Biochemist: The target is a cyclic nucleotide-binding domain-containing protein from Burkholderiales: MTTSTSGQNARDVSGLVAAIARNTEDGGLGKFLESFRWSVLDHYVKPLEMQRGHLLIAQGEHNRTLYFLESGDLKVDVKTPAGLVHLAILGPGTVVGEGSFFSNLPRNASVAVYSDCKVWEMSMPQFAALSREHPGVALALTQSLGAVLASRMLDVSKRLVVT

The starting design is an 81-residue minibinder: SEEEEEEEEEELFEEVKQFGISRETFEKILKKLKKLVEEGDVEGIKEFLLEHNDIGKPMALPIILVYLMKQLRREEEEEEQ

The predicted pose of the binder on its target:
Amino acid sequence: MTTSTSGQNARDVSGLVAAIARNTEDGGLGKFLESFRWSVLDHYVKPLEMQRGHLLIAQGEHNRTLYFLESGDLKVDVKTPAGLVHLAILGPGTVVGEGSFFSNLPRNASVAVYSDCKVWEMSMPQFAALSREHPGVALALTQSLGAVLASRMLDVSKRLVVT
Amino acid sequence: SEEEEEEEEEELFEEVKQFGISRETFEKILKKLKKLVEEGDVEGIKEFLLEHNDIGKPMALPIILVYLMKQLRREEEEEEQ
């Protein structure tokens, strides 16, 4: 009988870690990932698989959730009185939701699934638990998120990508 | 206005002090990050975040950075008018 152990694959973050490692340029999380144990995150995130066209983040929404992109692509759009403005396409190894996660203000843009994707969700309660139980990892993660903010913020004079 | 900015900075301090940051430390962080943001010094910001793990909790520095981003956007909008 092959009642294989099932149901535990949902928290295997190795695919996410690989995607982040491959994305090593200005907004990548890879430099900080090499300095700590990413397996710790598997208990503080939930996987989501979403099809093209679905909204991951809705402009104006009030929540403090981070999403880490393992595979597929996301697009960032903002609704204006003049119509929809397309801001960016984001590929694997990146994060969205970082703006409202830290500011506790409404989402300033929408994030939709551009091609079928897998993301990992971290809510504020999950981050709080990580910070309490593994403060060194939480610090390294927020330093990485700060670096992403810095890279995106300075592109903001031309393109508004921080969500 | 100066009064609005002072009120916003006081609200920001009230938010981040819960993470164990003194007013003196907050003012030093704000001054340094504001200069780096105004200069567009992305690498300097990244270095500052890595060097200052002993002056704030994980949330405080990114919260201050987001505030500065919003301030920069407001200044750009005023210049475009």

Where do they meet?

Structural biologist: Mainly where binder helices 3 and 4 lie against the target helix spanning A138 to L154, with helix 4 also reaching target F102, S103 and L105. All structures and outcomes here are computed, not measured.

Biochemist: In helix 4, M59 touches target F101, F102, M124 and F127, and P62 touches target F102 and T142. Is M59F+P62M better, worse or a tie?

Structural biologist: Predicted worse, with no reliable placement of the binder. Two larger side chains may crowd target F102, though their effects can't be separated.

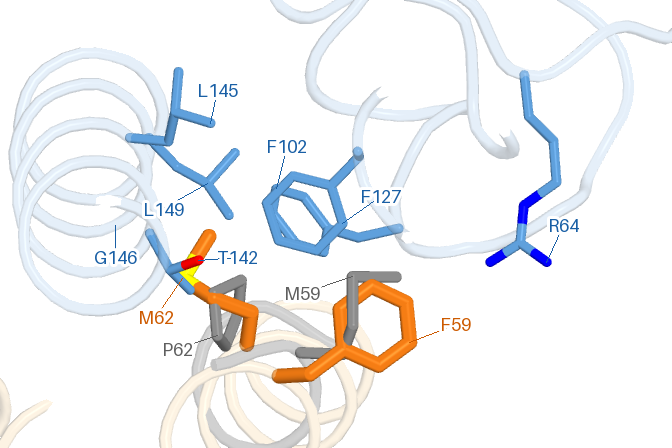
M59F+P62M near target F102, F127 and T142, with old side chains gray, new ones orange and target residues blue. Each close-up shows one of several predicted models, with close polar atoms joined by dashes; the description keeps to bonds found in a majority of the models.

Biochemist: Binder E15 grazes target F102 and S103, L50 meets target F32, and E76 has no steady partner. Does E15F+L50M+E76M hold on any differently?

Structural biologist: Yes, its predicted hold is far weaker. No dependable arrangement emerges, so contacts can't identify the cause.

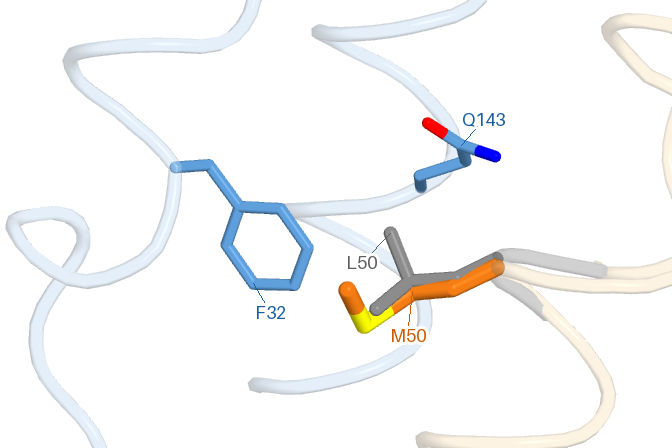
L50M beside target F32 and Q143.

Biochemist: L49, in helix 3, rests on target G146 and makes a backbone hydrogen bond to Q143. Does L49P favour binding or disfavour it?

Structural biologist: Disfavours it in the prediction, leaving the binder's position uncertain. Proline lacks a backbone amide hydrogen and probably disturbs the helix.

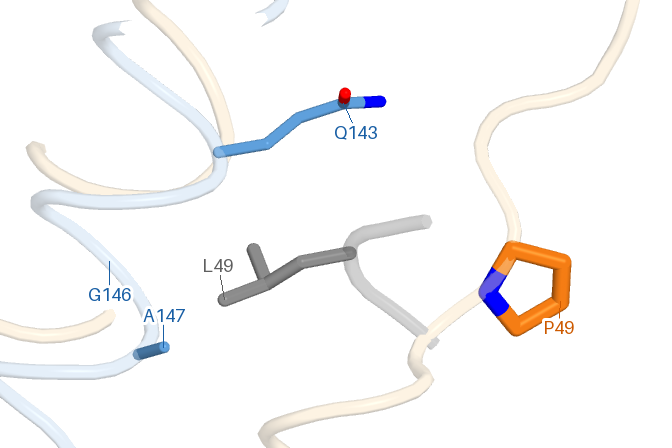
L49P laid onto the baseline pose, near target Q143, G146 and A147.

Biochemist: E15L+L50I+P58E revisits two positions and replaces binder P58, which touches target A138, L139 and T142, with a backbone hydrogen bond to T142. What is the impact?

Structural biologist: Computed binding strength drops sharply, with no settled pose. Charge may suit that largely nonpolar patch poorly, but the other mutations could contribute.

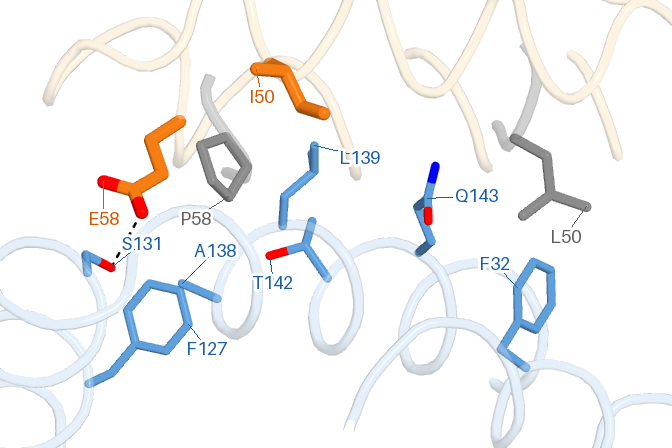
P58E and L50I with target F32, A138, L139 and T142.

Biochemist: Along helix 4, V66 touches target S103 and L149, K70 touches target L105, and E77 has no steady contact. Would V66M+K70M+E77L bind more strongly?

Structural biologist: Yes, far more strongly by prediction, and it becomes the baseline. M66 keeps valine's partners and adds target G99, F102 and V162. M70 stays on target L105, while L77 remains unengaged. Methionine's flexible, nonpolar reach plausibly improves packing, although no mutation is tested alone.

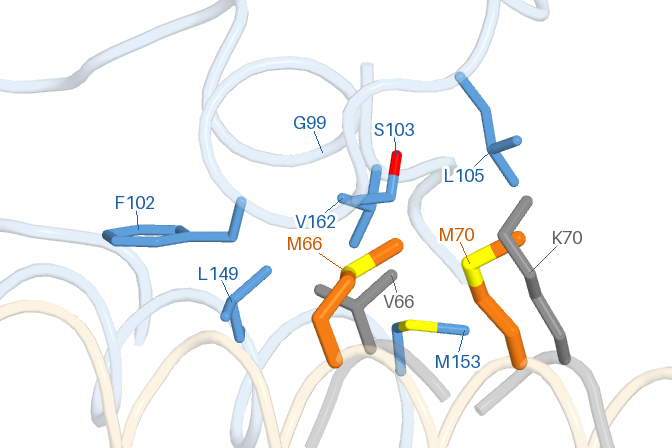
V66M and K70M among target G99, F102, S103, L105, L149 and V162.

Biochemist: Would L49S, removing the leucine against target G146, count as affinity maturation?

Structural biologist: No, modelled affinity erodes badly, and the binder has no convincing placement. Serine may cover too little surface or support helix 3 poorly.

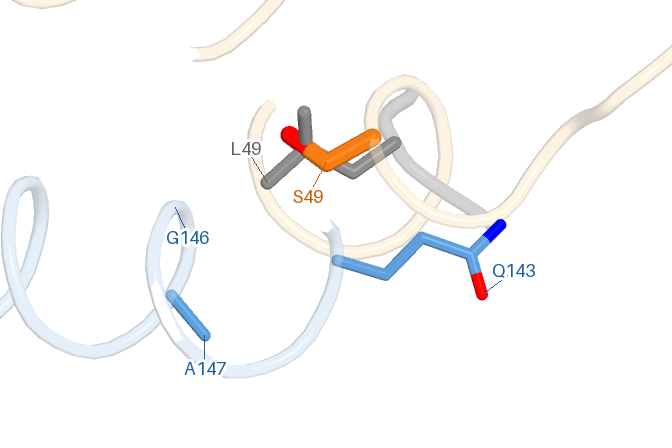
L49S overlaid on the baseline pose beside target Q143, G146 and A147.

Biochemist: E15, in helix 1, now just brushes target R64 and F102. Is E15D better, worse or a tie?

Structural biologist: Predicted far worse. D15 actually gains a salt bridge with target R64, so the contacts don't explain the loss.

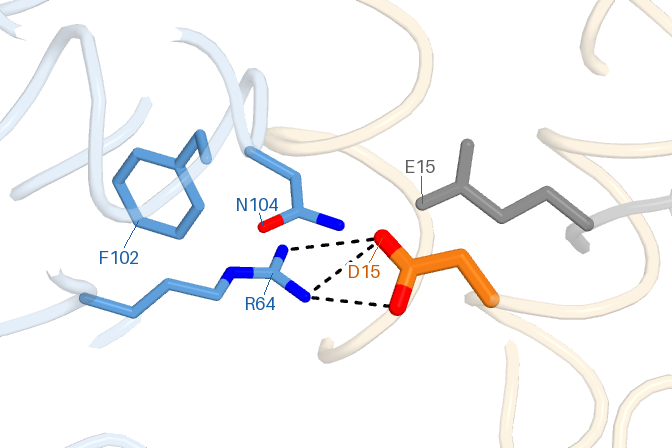
E15D near target R64, F102 and N104.

Biochemist: Binder N53 skims target L139 and Q143, I63 rests against target F102, and R73 grazes target M153. Does N53V+I63L+R73K change the hold?

Structural biologist: Yes, it is expected to loosen greatly. There is no trustworthy pose from which to assign blame, and two of these mutations look deceptively conservative.

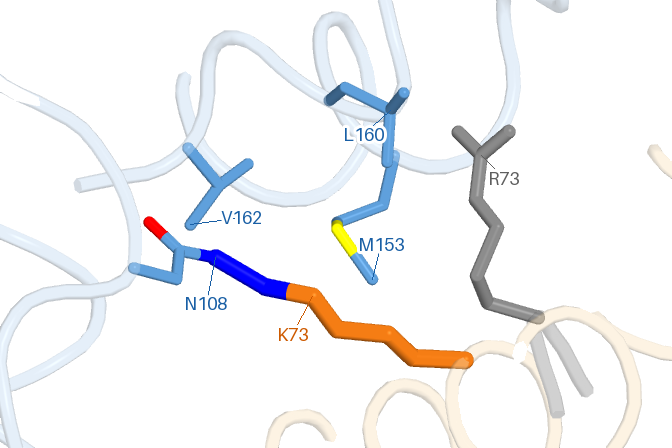
R73K near target N108, M153, L160 and V162.

Biochemist: L65, in helix 4, lies against target G146. Does L65K favour binding?

Structural biologist: It strongly disfavours predicted binding, and placement becomes unreliable. Glycine lets another helix approach closely, so lysine would probably bury a charge without a partner.

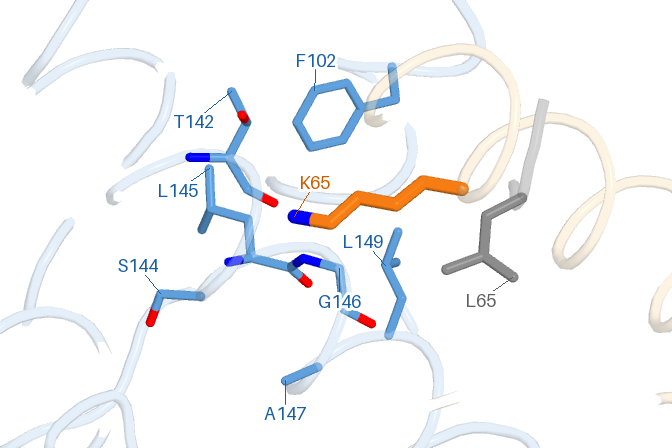
L65K laid onto the baseline pose near target L145, G146 and L149.

Biochemist: Binder P62 still touches target F102 and T142. What does P62N do to binding strength?

Structural biologist: Computed strength increases greatly, making this the baseline. N62 touches target F102 and L149 and hydrogen-bonds to the backbone of T142, although binder P58 loses its bond to that residue. Asparagine's amide can satisfy a backbone group, and removing proline may also relax helix 4.

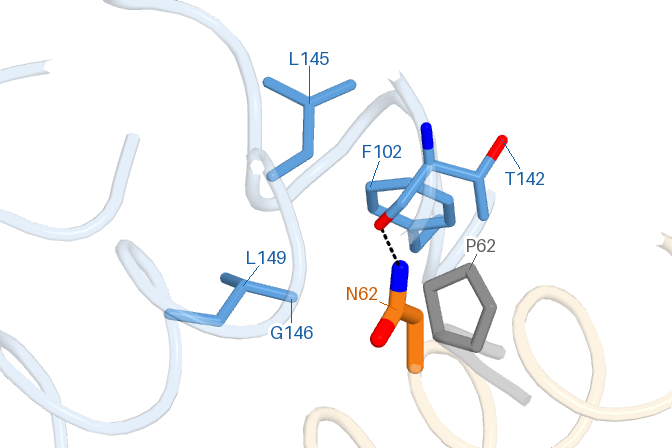
P62N with target F102, T142 and L149.

Biochemist: Binder M66 contacts target G99, S103, L149 and V162. Would M66N strengthen binding?

Structural biologist: No, predicted binding weakens severely. Of those partners, N66 retains only L149, suggesting it is too short to span the pocket.

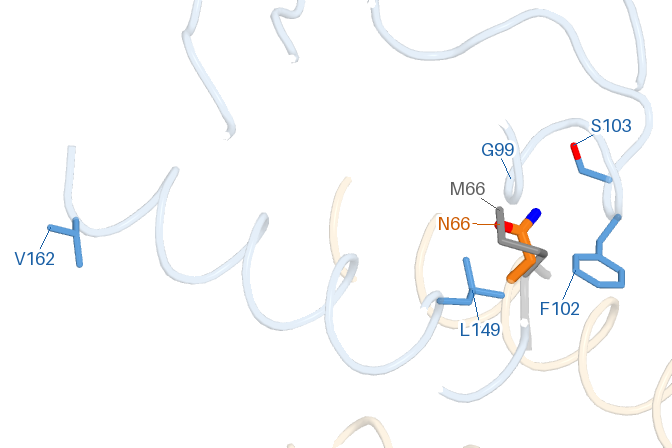
M66N among target G99, S103, L149 and V162.

Biochemist: Binder loop residue D41 brushes target L154, L49 meets target Q143 and G146, and M69 touches target M153, R159 and V162. Does D41S+L49F+M69L mature affinity?

Structural biologist: No, expected affinity falls. S41 and F49 keep the old contacts, while L69 trades target R159 and V162 for L149 and L154. That shift or phenylalanine's bulk could be responsible.

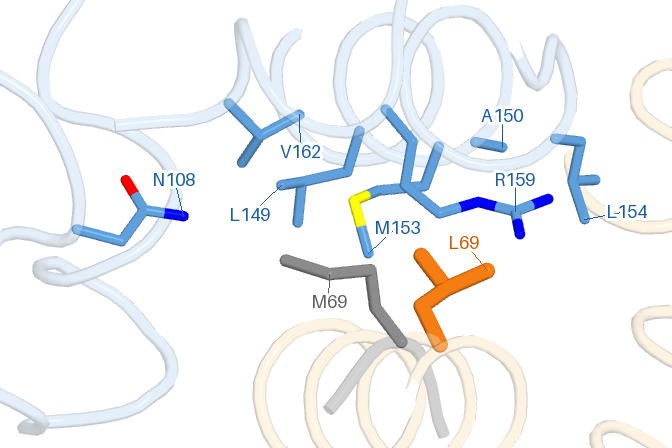
M69L near target L149, M153, L154, R159 and V162.

Biochemist: K46, in helix 3, touches target A147 and forms a salt bridge with D26, though target K31 puts a like charge nearby. How would you tag K46M?

Structural biologist: Far worse, as modelled. M46 keeps the A147 contact but cannot form the bridge. Losing the charge may matter, though that doesn't prove this particular bridge is essential.

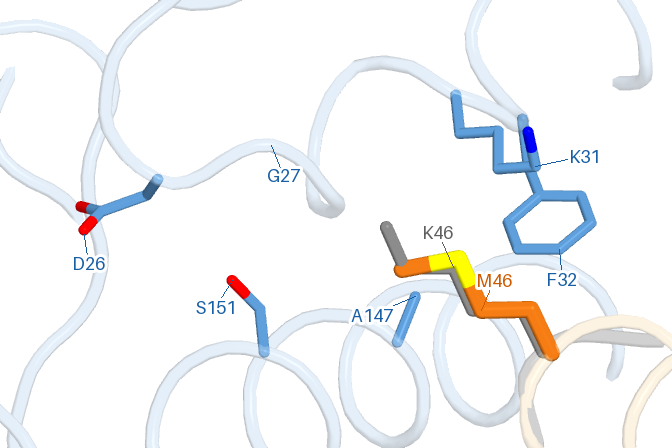
K46M with target D26, K31 and A147.

Biochemist: Binder G40 hardly reaches target L154, and L49 still sits on target G146. Does G40R+L49E hold on differently?

Structural biologist: Not really; predicted binding is about the same, so the baseline stays. R40 leans on target L154, while E49 keeps the backbone bond and shifts its packing to target Q143. The mutations might offset each other. Binder K46 also loses its bridge, without an evident net cost.

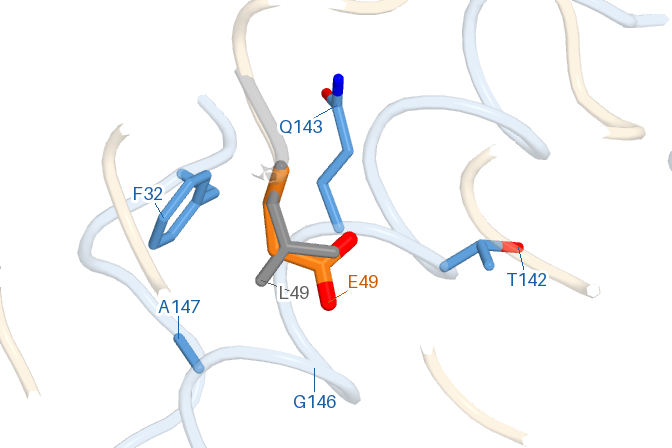
L49E beside target Q143 and G146.

Biochemist: Binder L50 now touches target Q143, and N53, in the following loop, grazes target L139. Does L50F+N53E favour binding or disfavour it?

Structural biologist: Favours it in the prediction, and this mutant becomes the baseline. F50 contacts both target F32 and Q143, E53 remains peripheral, and binder I55 gains target T142. Aromatic packing is a plausible reason, but N53E may contribute.

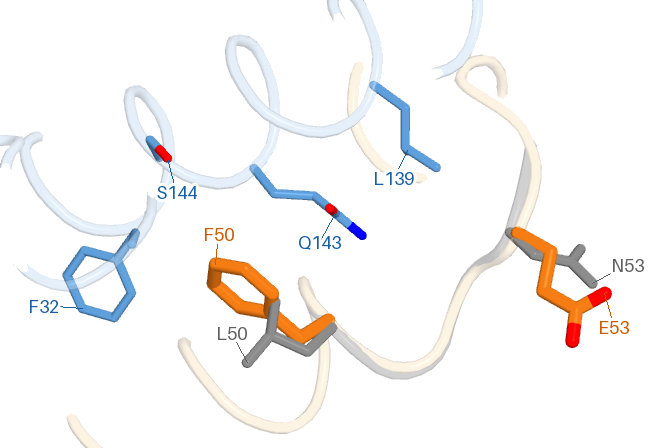
L50F+N53E near target F32, L139 and Q143.

Biochemist: Binder E15 skirts target R64 and F102 through N104, while M66 lies among target G99, S103, L149 and V162. What is the impact of E15H+M66H?

Structural biologist: Computed strength is essentially unaffected, and neither mutation is kept. H15 hydrogen-bonds to the backbone of target S103. H66 bonds to target S103 and the G99 backbone, but leaves L149 and V162. New polar bonds may balance lost nonpolar packing.

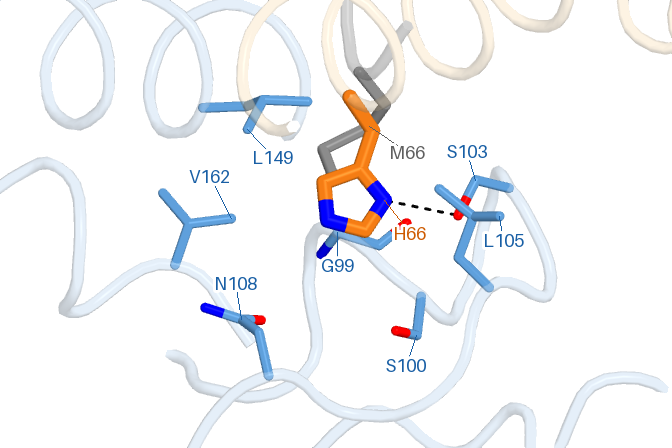
M66H among target G99, S100, S103 and L105.

Biochemist: With binder L49 on target G146 and L72 on target R159, would L49F+L72M bind more strongly?

Structural biologist: No, it is predicted to bind far more weakly. Both positions keep their partners, so contacts offer no explanation. Both mutants containing L49F lose ground, hinting that the ring fits poorly, but neither isolates it.

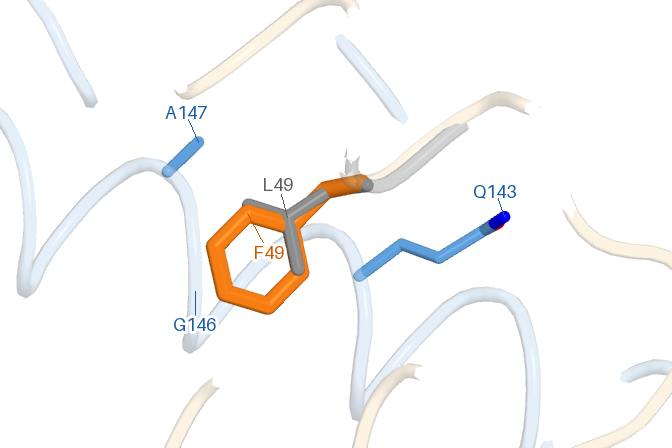
L49F beside target Q143, G146 and A147.

Biochemist: Which design comes out best overall?

Structural biologist: The one carrying L50F+N53E+P62N+V66M+K70M+E77L, with a confidently modelled interface and far better predicted binding than the start: SEEEEEEEEEELFEEVKQFGISRETFEKILKKLKKLVEEGDVEGIKEFLFEHEDIGKPMALNIILMYLMMQLRREELEEEQ

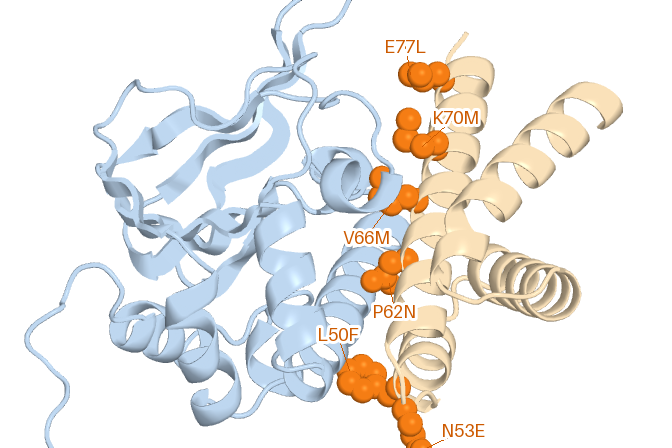
The final complex, with the target pale blue, the binder pale orange and side chains that differ from the start as orange spheres.

Biochemist: So what does this target want from a binder?

Structural biologist: The predictions favour a largely nonpolar face with a few well-placed polar groups. On helix 4, that means asparagine at 62 to bond with the backbone of target T142, leucine at 65, and a side chain at 66 that reaches target G99 and S103, as methionine does. Methionines at 59, 69 and 70 cover target F102, M153 and L105, respectively, though their individual value is untested. On helix 3, the predictions favour lysine at 46, leucine at 49 against target G146, and phenylalanine at 50 beside target F32, tested together with glutamate at 53.

They argue against proline, serine and probably phenylalanine at binder position 49, lysine at 65, asparagine at 66, methionine at 46, and aspartate at 15. An extra hydrogen bond or salt bridge does not by itself ensure better predicted binding, so the surrounding packing deserves as much attention.